Reshaping a minibinder against a bacterial N-acetyltransferase

The starting design was a helical minibinder of 81 residues that sat with its first and third helices against the target, UDP-4-amino-4,6-dideoxy-N-acetyl-beta-L-altrosamine N-acetyltransferase from Pseudomonadota. All structures and binding changes here were computed, and none was checked by measurement.

Target sequence: MSTPNSRFVPLSAELLEVIRVWRNSPRISDKMLSNQPISAAQQQSWFVGLEGDTERRYLVFCQEQTPVGMLYFTAITPARCSWGCYIGAEAVWPGSGLLLEVAALDYAFDRLGVDCLHAEVLDFNLPPQRMHKVFGYRLVTTQPDALQRNGQQHALLHYEYACAEWQANRDKVIASLPRQIREGIARISFTDY

Starting design: MEEEEDEDLRRIREALFEFMVETLREIAAEFPREIRDLAERLLDRFFDLLSRDGRDLASEEPLDRFFEFFERFMNRVRRRR

The predicted pose of the binder on its target:
């Protein structure tokens, strides 16, 4: 697969079942604070609750017109928001994780206009931890005993990125990425929310 | 100033190589022995080329070349599905 065109579009009713199936899969749900299965009725009720909600935004991550994942922002205020993402499709373009990191920072700071972007990652979920370090997030708090799962206690790692730091770092970070990923970043588009 | 920026790029690119190598191995582990062997051969070839050429990981070319190998691996894996 060559470098894709990537589009982030607001979640719509027609995609709710696809999103539910992804979110309920163990590969995705095991990395979330809540892994209880989500029913179709719960998903519908949750989606209705998004109408008019200014504190949350859920975007479907599409590559070449195909939904492949999610990018979402929560606890949105003028000062800050939190973000998360997941890739639901099995065989996506291998640059997609790095592309999502850039998309989150650009969207938060250019579209939402927040001063600071936060991310929470469970201590056993290593790939996001490594990617956040690559991009220059600061690990600001480790919350011990945030989750008990399978008889083990797990910490929640809290990361932060200031808008001013991204403005200062963006060009250097992008320049460090493989050429194909830099091309993919140039092909990102966000549909108005 | 210039030395500090070069060192920053080196650190970033080293972390990217580690991330991509681990990702390739994790994907390959889901597949039969032939696919796992292919992944390891591609990694061996890549690191041999890097060592012979004496290329610095802070430069752009080694990371681009690795991503090309990774794309080719993913294309072969996708076709077998």
């Amino acid at each position: 697969m060559s470098t894709p065109n990537s589009r982030f579009v607001p979640l719509s009713a027609e995609l709710l079942e696809v999103i539910r199936v992804w979110r309920n899969s163990p590969r995705i749900s095991d990395k979330m604070l809540s892994n209880q299965p989500i029913s179709a009725a719960q998903q519908q009720s949750w989606f209705v609750g998004l109408e008019g909600d200014t504190e949350r935004r859920y975007l479907v991550f599409c590559q070449e017109q195909t939904p492949v994942g999610m990018l979402y922002f929560t606890a949105i205020t003028p000062a800050r928001c939190s973000w998360g993402c997941y890739i639901g499709a099995e065989a996506v373009w291998p640059g997609s994780g790095l592309l999502l990191e850039v998309a989150a920072l650009d969207y938060a700071f250019d579209r939402l206009g927040v001063d600071c972007l936060h991310a929470e990652v469970l201590d056993f979920n290593l790939p996001p931890q490594r990617m956040h370090k690559v991009f220059g997030y600061r690990l600001v708090t480790t919350q011990p005993d945030a989750l008990q799962r399978n008889g083990q206690q797990h910490a929640l790692l809290h990361y932060e990125y200031a808008c001013a730091e991204w403005q200062a770092n963006r060009d250097k970070v992008i320049a460090s990425l493989p050429r194909q990923i830099r091309e993919g970043i140039a092909r990102i588009s966000f549909t108005d929310y | 100033m210039e030395e500090e920026e070069d060192e920053d790029l080196r650190r970033i690119r080293e972390a990217l190589f580690e991330f991509m190598v681990e990702t390739l191995r994790e994907i390959a582990a889901e597949f039969p022995r032939e696919i796992r062997d292919l992944a390891e051969r591609l990694l061996d070839r890549f690191f041999d080329l890097l060592s012979r050429d004496g290329r610095d990981l802070a430069s752009e070319e080694p990371l681009d070349r690795f991503f090309e190998f990774f794309e080719r691996f993913m294309n072969r894996v996708r076709r077998r599905r």

On the binder's helix 1, Leu16 nestled against the target's Leu98, Val134 and Leu177. On helix 3, Phe67 lay between the target's Trp93–Gly95 stretch and its Pro178, Gln180 and Ile181. Salt bridges flanked this largely nonpolar centre. Each variant was made from the best design so far.

1. The first mutation was Met20Phe, on helix 1, where methionine had no lasting contact with the target. So, this variant versus the starting design: it was predicted to bind tighter. The ring reached the target's Leu98 and Pro178, probably filling a nonpolar gap, and Phe20 was carried forward.

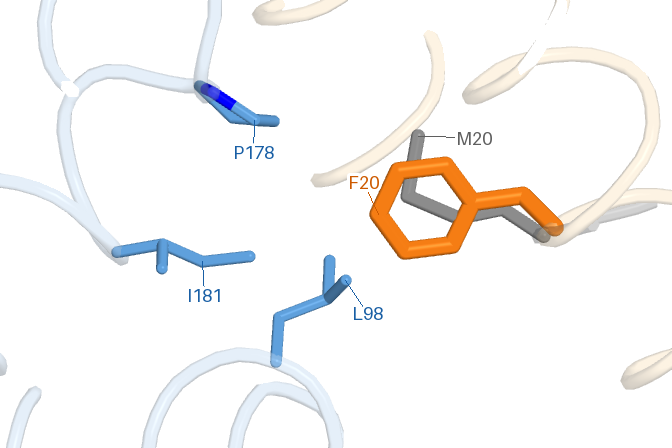
Met20Phe, with the old side chain gray, the new one orange, and the target's Leu98, Pro178 and Ile181 blue. Only one of the repeated predictions is pictured each time, with dashes for its possible hydrogen bonds; the discussion ignores those that don't recur across predictions.

2. Phe20Asn + Arg78Pro replaced that ring and a helix 3 arginine resting on the target's Ala91. By the model's reckoning, this was a far weaker binder, and it was set aside. No reliable pose emerged. A polar amide in a greasy site and a proline in a helix were both plausible causes.

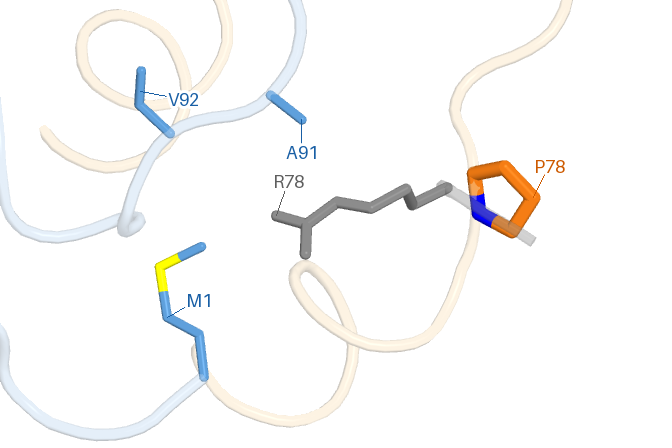
Arg78Pro, overlaid on the earlier pose, near the target's Met1, Ala91 and Val92.

3. Asp8Tyr changed a helix 1 residue that formed a salt bridge with the target's Lys172. According to the prediction, the binder held the target about as well as before, so Asp8 stayed. Tyrosine lay against the target's Asn169 and Lys172, and the added packing may have offset the lost charge pair.

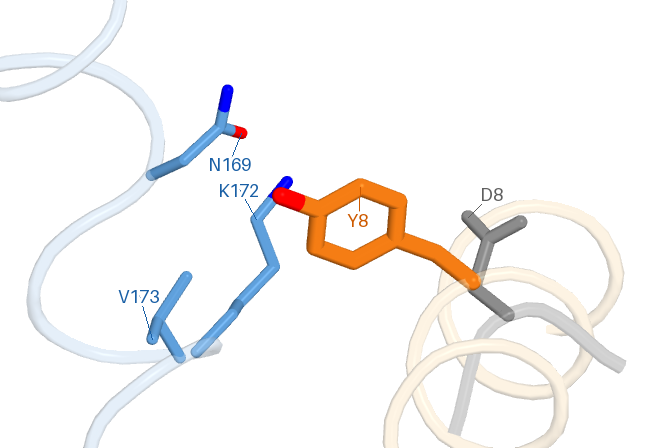
Asp8Tyr beside the target's Asn169, Lys172 and Val173.

4. Leu16Lys + Leu63Phe altered the leucine seated on the target's Leu98, Val134 and Leu177, and a helix 3 leucine that grazed its Ser176 and Pro178. With both applied, predicted binding fell sharply, and the leucines were retained. The model could not place this variant with confidence. Burying a lysine's charge was a likely cost, though the larger phenylalanine could also have crowded the interface.

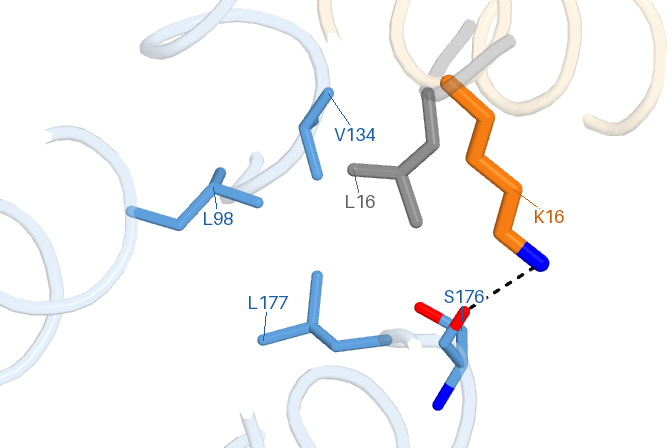
Leu16Lys among the target's Leu98, Val134, Ser176 and Leu177.

5. Glu71Trp replaced a helix 3 glutamate that touched the target's Pro94 and hydrogen-bonded to its Gln180. So, this variant versus the best design so far: modelled binding was about the same, and Glu71 remained. Tryptophan kept the proline contact and reached the target's Met1, perhaps making up for the missing hydrogen bond.

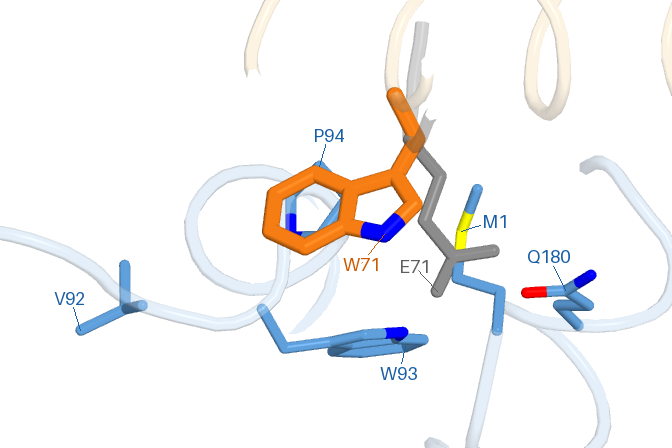
Glu71Trp with the target's Met1, Trp93, Pro94 and Gln180.

6. Leu9Met + Phe70Met changed a helix 1 leucine lying on the target's Lys172 and Ser176, and a helix 3 ring lying on its Pro94. By the model's reckoning, the variant was a stronger binder, and both mutations were kept. Met9 touched the target's Lys172 and Ala175, Met70 still met the proline, and the binder's Asp8 gained packing against the lysine. Flexible methionines may have fitted the surface better, but neither was tested alone.

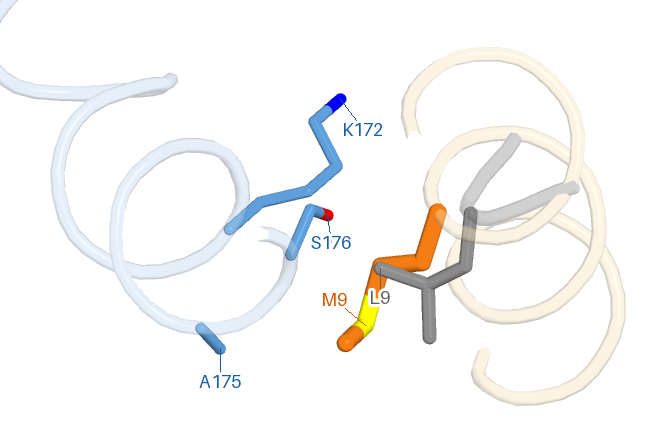
Leu9Met beside the target's Lys172, Ala175 and Ser176.

7. Phe20Ile + Glu60Ile exchanged the ring on the target's Leu98 and Pro178, and a helix 3 glutamate paired with its Arg182. According to the prediction, this made the binder far worse at holding the target, and the pair was dropped. There was no trustworthy pose to inspect. Isoleucine's shorter reach at position 20, the removal of a salt bridge, or both could have been responsible.

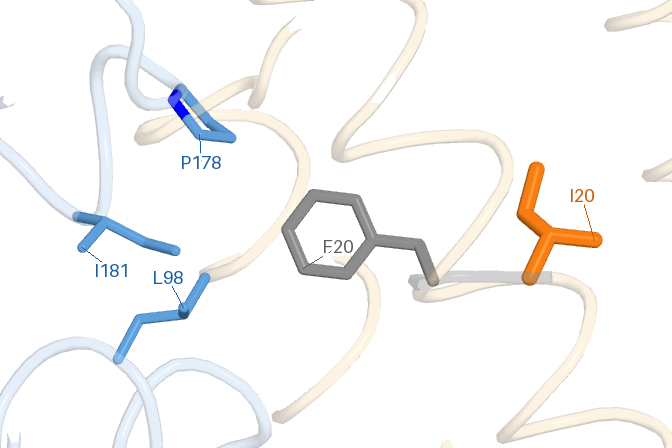
Phe20Ile, overlaid on the earlier pose, with the target's Leu98, Pro178 and Ile181.

8. Glu26Val acted on a helix 1 glutamate that formed a salt bridge with the target's Arg130. When it was applied, computed binding dropped steeply, so Glu26 stayed. The variant had no convincing placement. Losing the charge pair was a likely reason, perhaps compounded by valine's poor fit to helices.

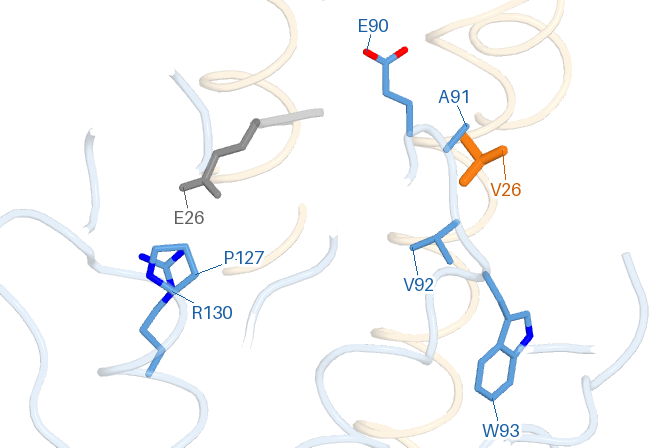
Glu26Val, overlaid on the earlier pose, with the target's Trp93, Pro127 and Arg130.

9. In Arg13Asn + Leu63Arg, the outgoing helix 1 arginine had touched the target's Ser176 and hydrogen-bonded to the backbone of its Ala175, while the leucine had brushed its Ser176 and Pro178. So, this variant versus the best design so far: it was predicted to bind far more weakly, and was discarded. Its pose was uncertain. Asparagine may have been too short to reach that backbone, or the new arginine poorly accommodated at the interface.

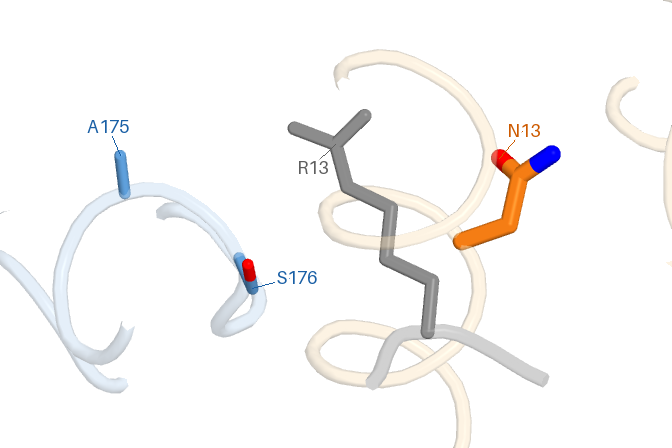
Arg13Asn, overlaid on the earlier pose, near the target's Ala175 and Ser176.

10. Glu26Leu put a different side chain in place of the glutamate paired with the target's Arg130. By the model's reckoning, this was a much weaker binder, with no dependable pose, and it was not kept. Leucine suits helices well, so the shared result with valine pointed to loss of the carboxylate as the likelier cause.

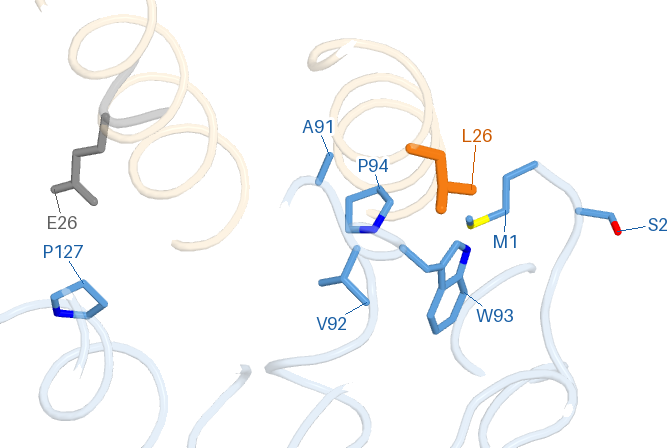
Glu26Leu, overlaid on the earlier pose, with the target's Trp93, Pro94 and Pro127.

11. Arg13Gln + Met74Tyr changed the arginine at the target's Ala175 and Ser176, and a helix 3 methionine against its Ala91 and Pro94. According to the prediction, the binder became worse at holding the target, and neither mutation was adopted. Tyr74 kept methionine's contacts and added packing and a backbone hydrogen bond at the target's Val92, but Gln13 only skimmed its Ser176. Losing arginine's contacts may have outweighed those gains.

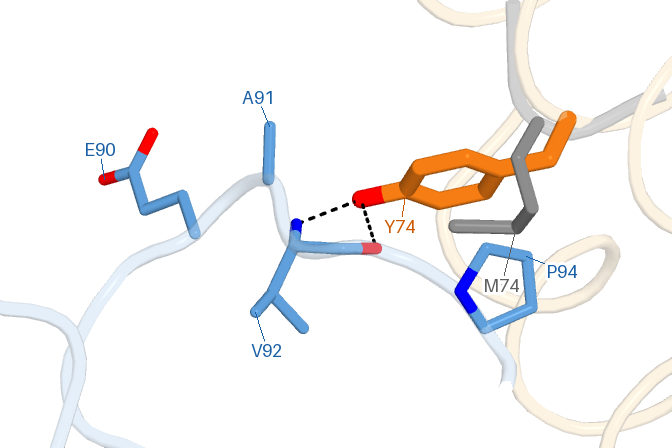
Met74Tyr beside the target's Ala91, Val92 and Pro94.

12. Arg13Tyr + Met74Gln replaced the same two residues, with the same target contacts. With these applied, expected binding went far down, and the variant was left behind. No clear pose was available to explain why. All three variants lacking Arg13 had fared worse, suggesting that it mattered, although each carried a second mutation.

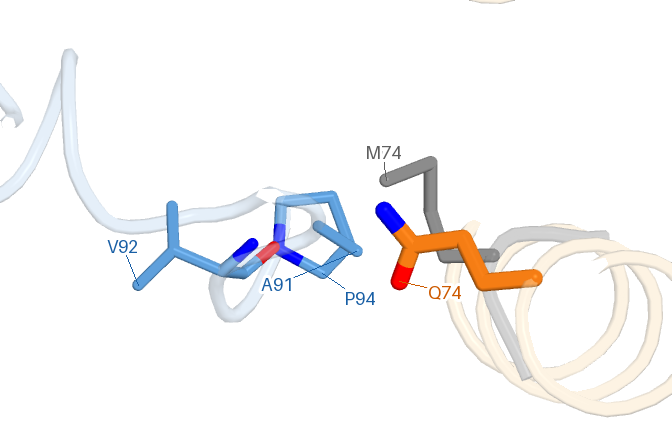
Met74Gln, overlaid on the earlier pose, near the target's Ala91, Val92 and Pro94.

13. Ala15Asn + Arg78Glu changed a helix 1 alanine just within reach of the target's Val134, and the arginine on its Ala91. So, this variant versus the best design so far: it was predicted to bind tighter, and both mutations went forward. Asn15 settled against the target's Lys133 and Val134, while Glu78 made no persistent contact. The extra packing may have helped, as might a more negative binder facing a basic site, but the effects were not separated.

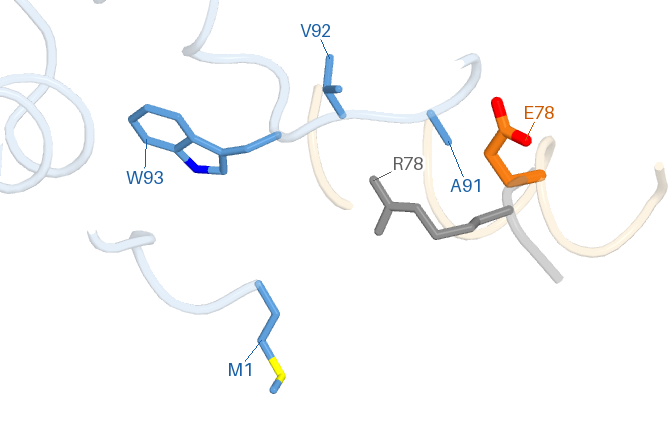
Arg78Glu with the target's Met1, Ala91, Val92 and Trp93.

14. Phe19Lys + Asp64Val replaced a helix 1 ring against the target's Leu98, Arg130 and Met131, and a helix 3 aspartate hydrogen-bonded to the backbone of its Arg179. By the model's reckoning, this was a far weaker binder, and it was rejected. It sat in a different pose, with Lys19 lacking a stable partner and Val64 on the target's Arg130 and Met131. The original arrangement probably depended on one or both of the replaced residues.

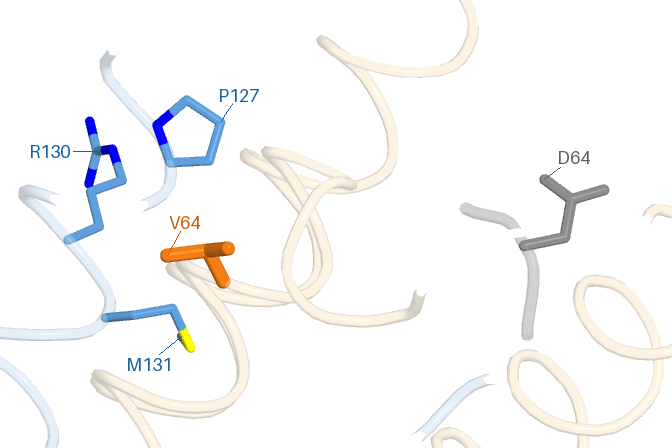
Asp64Val, with the earlier binder overlaid on the variant's pose, near the target's Pro127, Arg130 and Met131.

15. Glu14Leu + Asn75Val involved residues on helices 1 and 3, neither then in regular contact with the target. According to the prediction, the pair made the binder better at holding the target, and both were kept. Neither new side chain engaged the target, and the binder's Arg13 lost a hydrogen bond to the backbone of the target's Ser176. The contacts did not explain this gain.

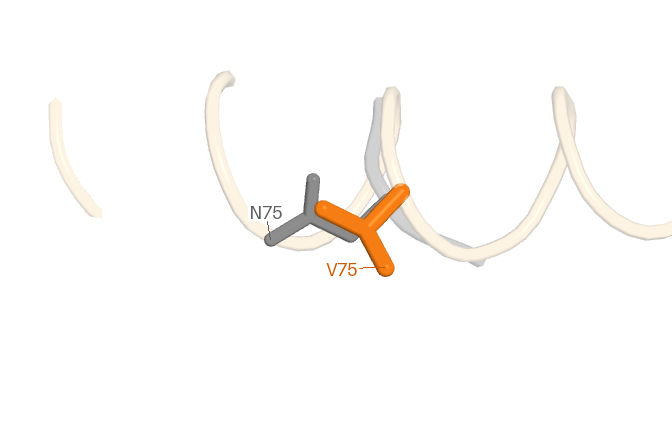
Asn75Val, with no target residue close enough to be drawn.

16. Asp8Tyr + Glu71Phe changed the aspartate paired with the target's Lys172, and the glutamate that now hydrogen-bonded to its Trp93 and touched its Pro94. When both were applied, predicted binding went down, so the acidic residues stayed. Tyr8 lay along the target's Asn169, Lys172 and Val173, and Phe71 against its Met1 and Pro94. Elsewhere, the binder's Phe20 lost contact with the target's Ile181, and Glu68 its salt bridge to the target's Arg179. The new packing apparently could not cover the combined losses.

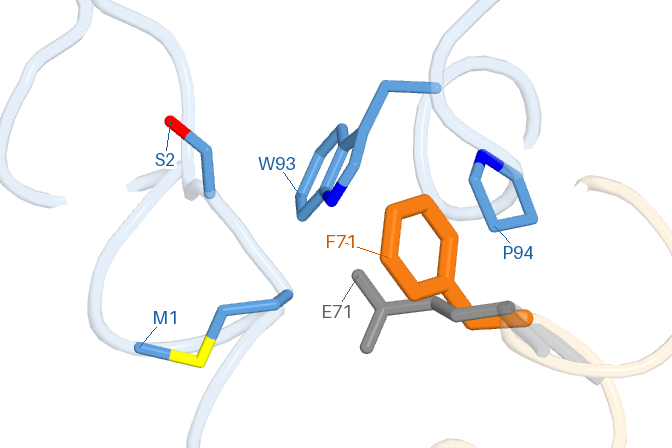
Glu71Phe beside the target's Met1, Trp93 and Pro94.

The best design overall was variant 15, carrying Leu9Met + Glu14Leu + Ala15Asn + Met20Phe + Phe70Met + Asn75Val + Arg78Glu. It was predicted to bind far better than the start, with a confidently modelled interface.

Final design: MEEEEDEDMRRIRLNLFEFFVETLREIAAEFPREIRDLAERLLDRFFDLLSRDGRDLASEEPLDRFFEFMERFMVRVERRR

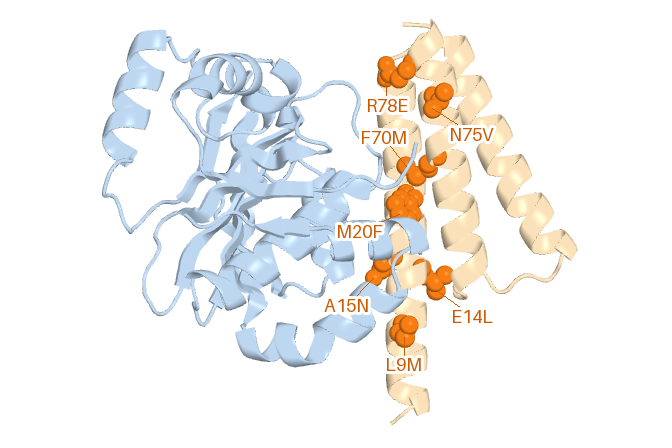
The final complex, with the target pale blue, the binder pale orange, and side chains that differ from the start as orange spheres.

What did this target want from a binder? The predictions favored a nonpolar centre, with Leu16, Phe19 and Phe20 gathered around the target's Leu98, and Phe67 spanning its Pro94 and Pro178. Phenylalanine at position 20 was the only gain traced to a single mutation. Met9 and Asn15 made new contacts along helix 1, but each arrived with a partner.

Around that centre, the predictions favored acidic side chains facing the target's basic ones: Glu22 and especially Glu26 at Arg130, Asp8 at Lys172, Glu60 at Arg182, and Glu68 at Arg179, whose backbone also bonded to the binder's Asp64. Keeping the binder's Arg13 looked prudent. The model argued against making position 26 nonpolar and, on the less certain evidence of paired mutations, against polar or charged residues in the centre and proline in helix 3. Trading the acids at positions 8 and 71 for aromatic rings brought no predicted benefit.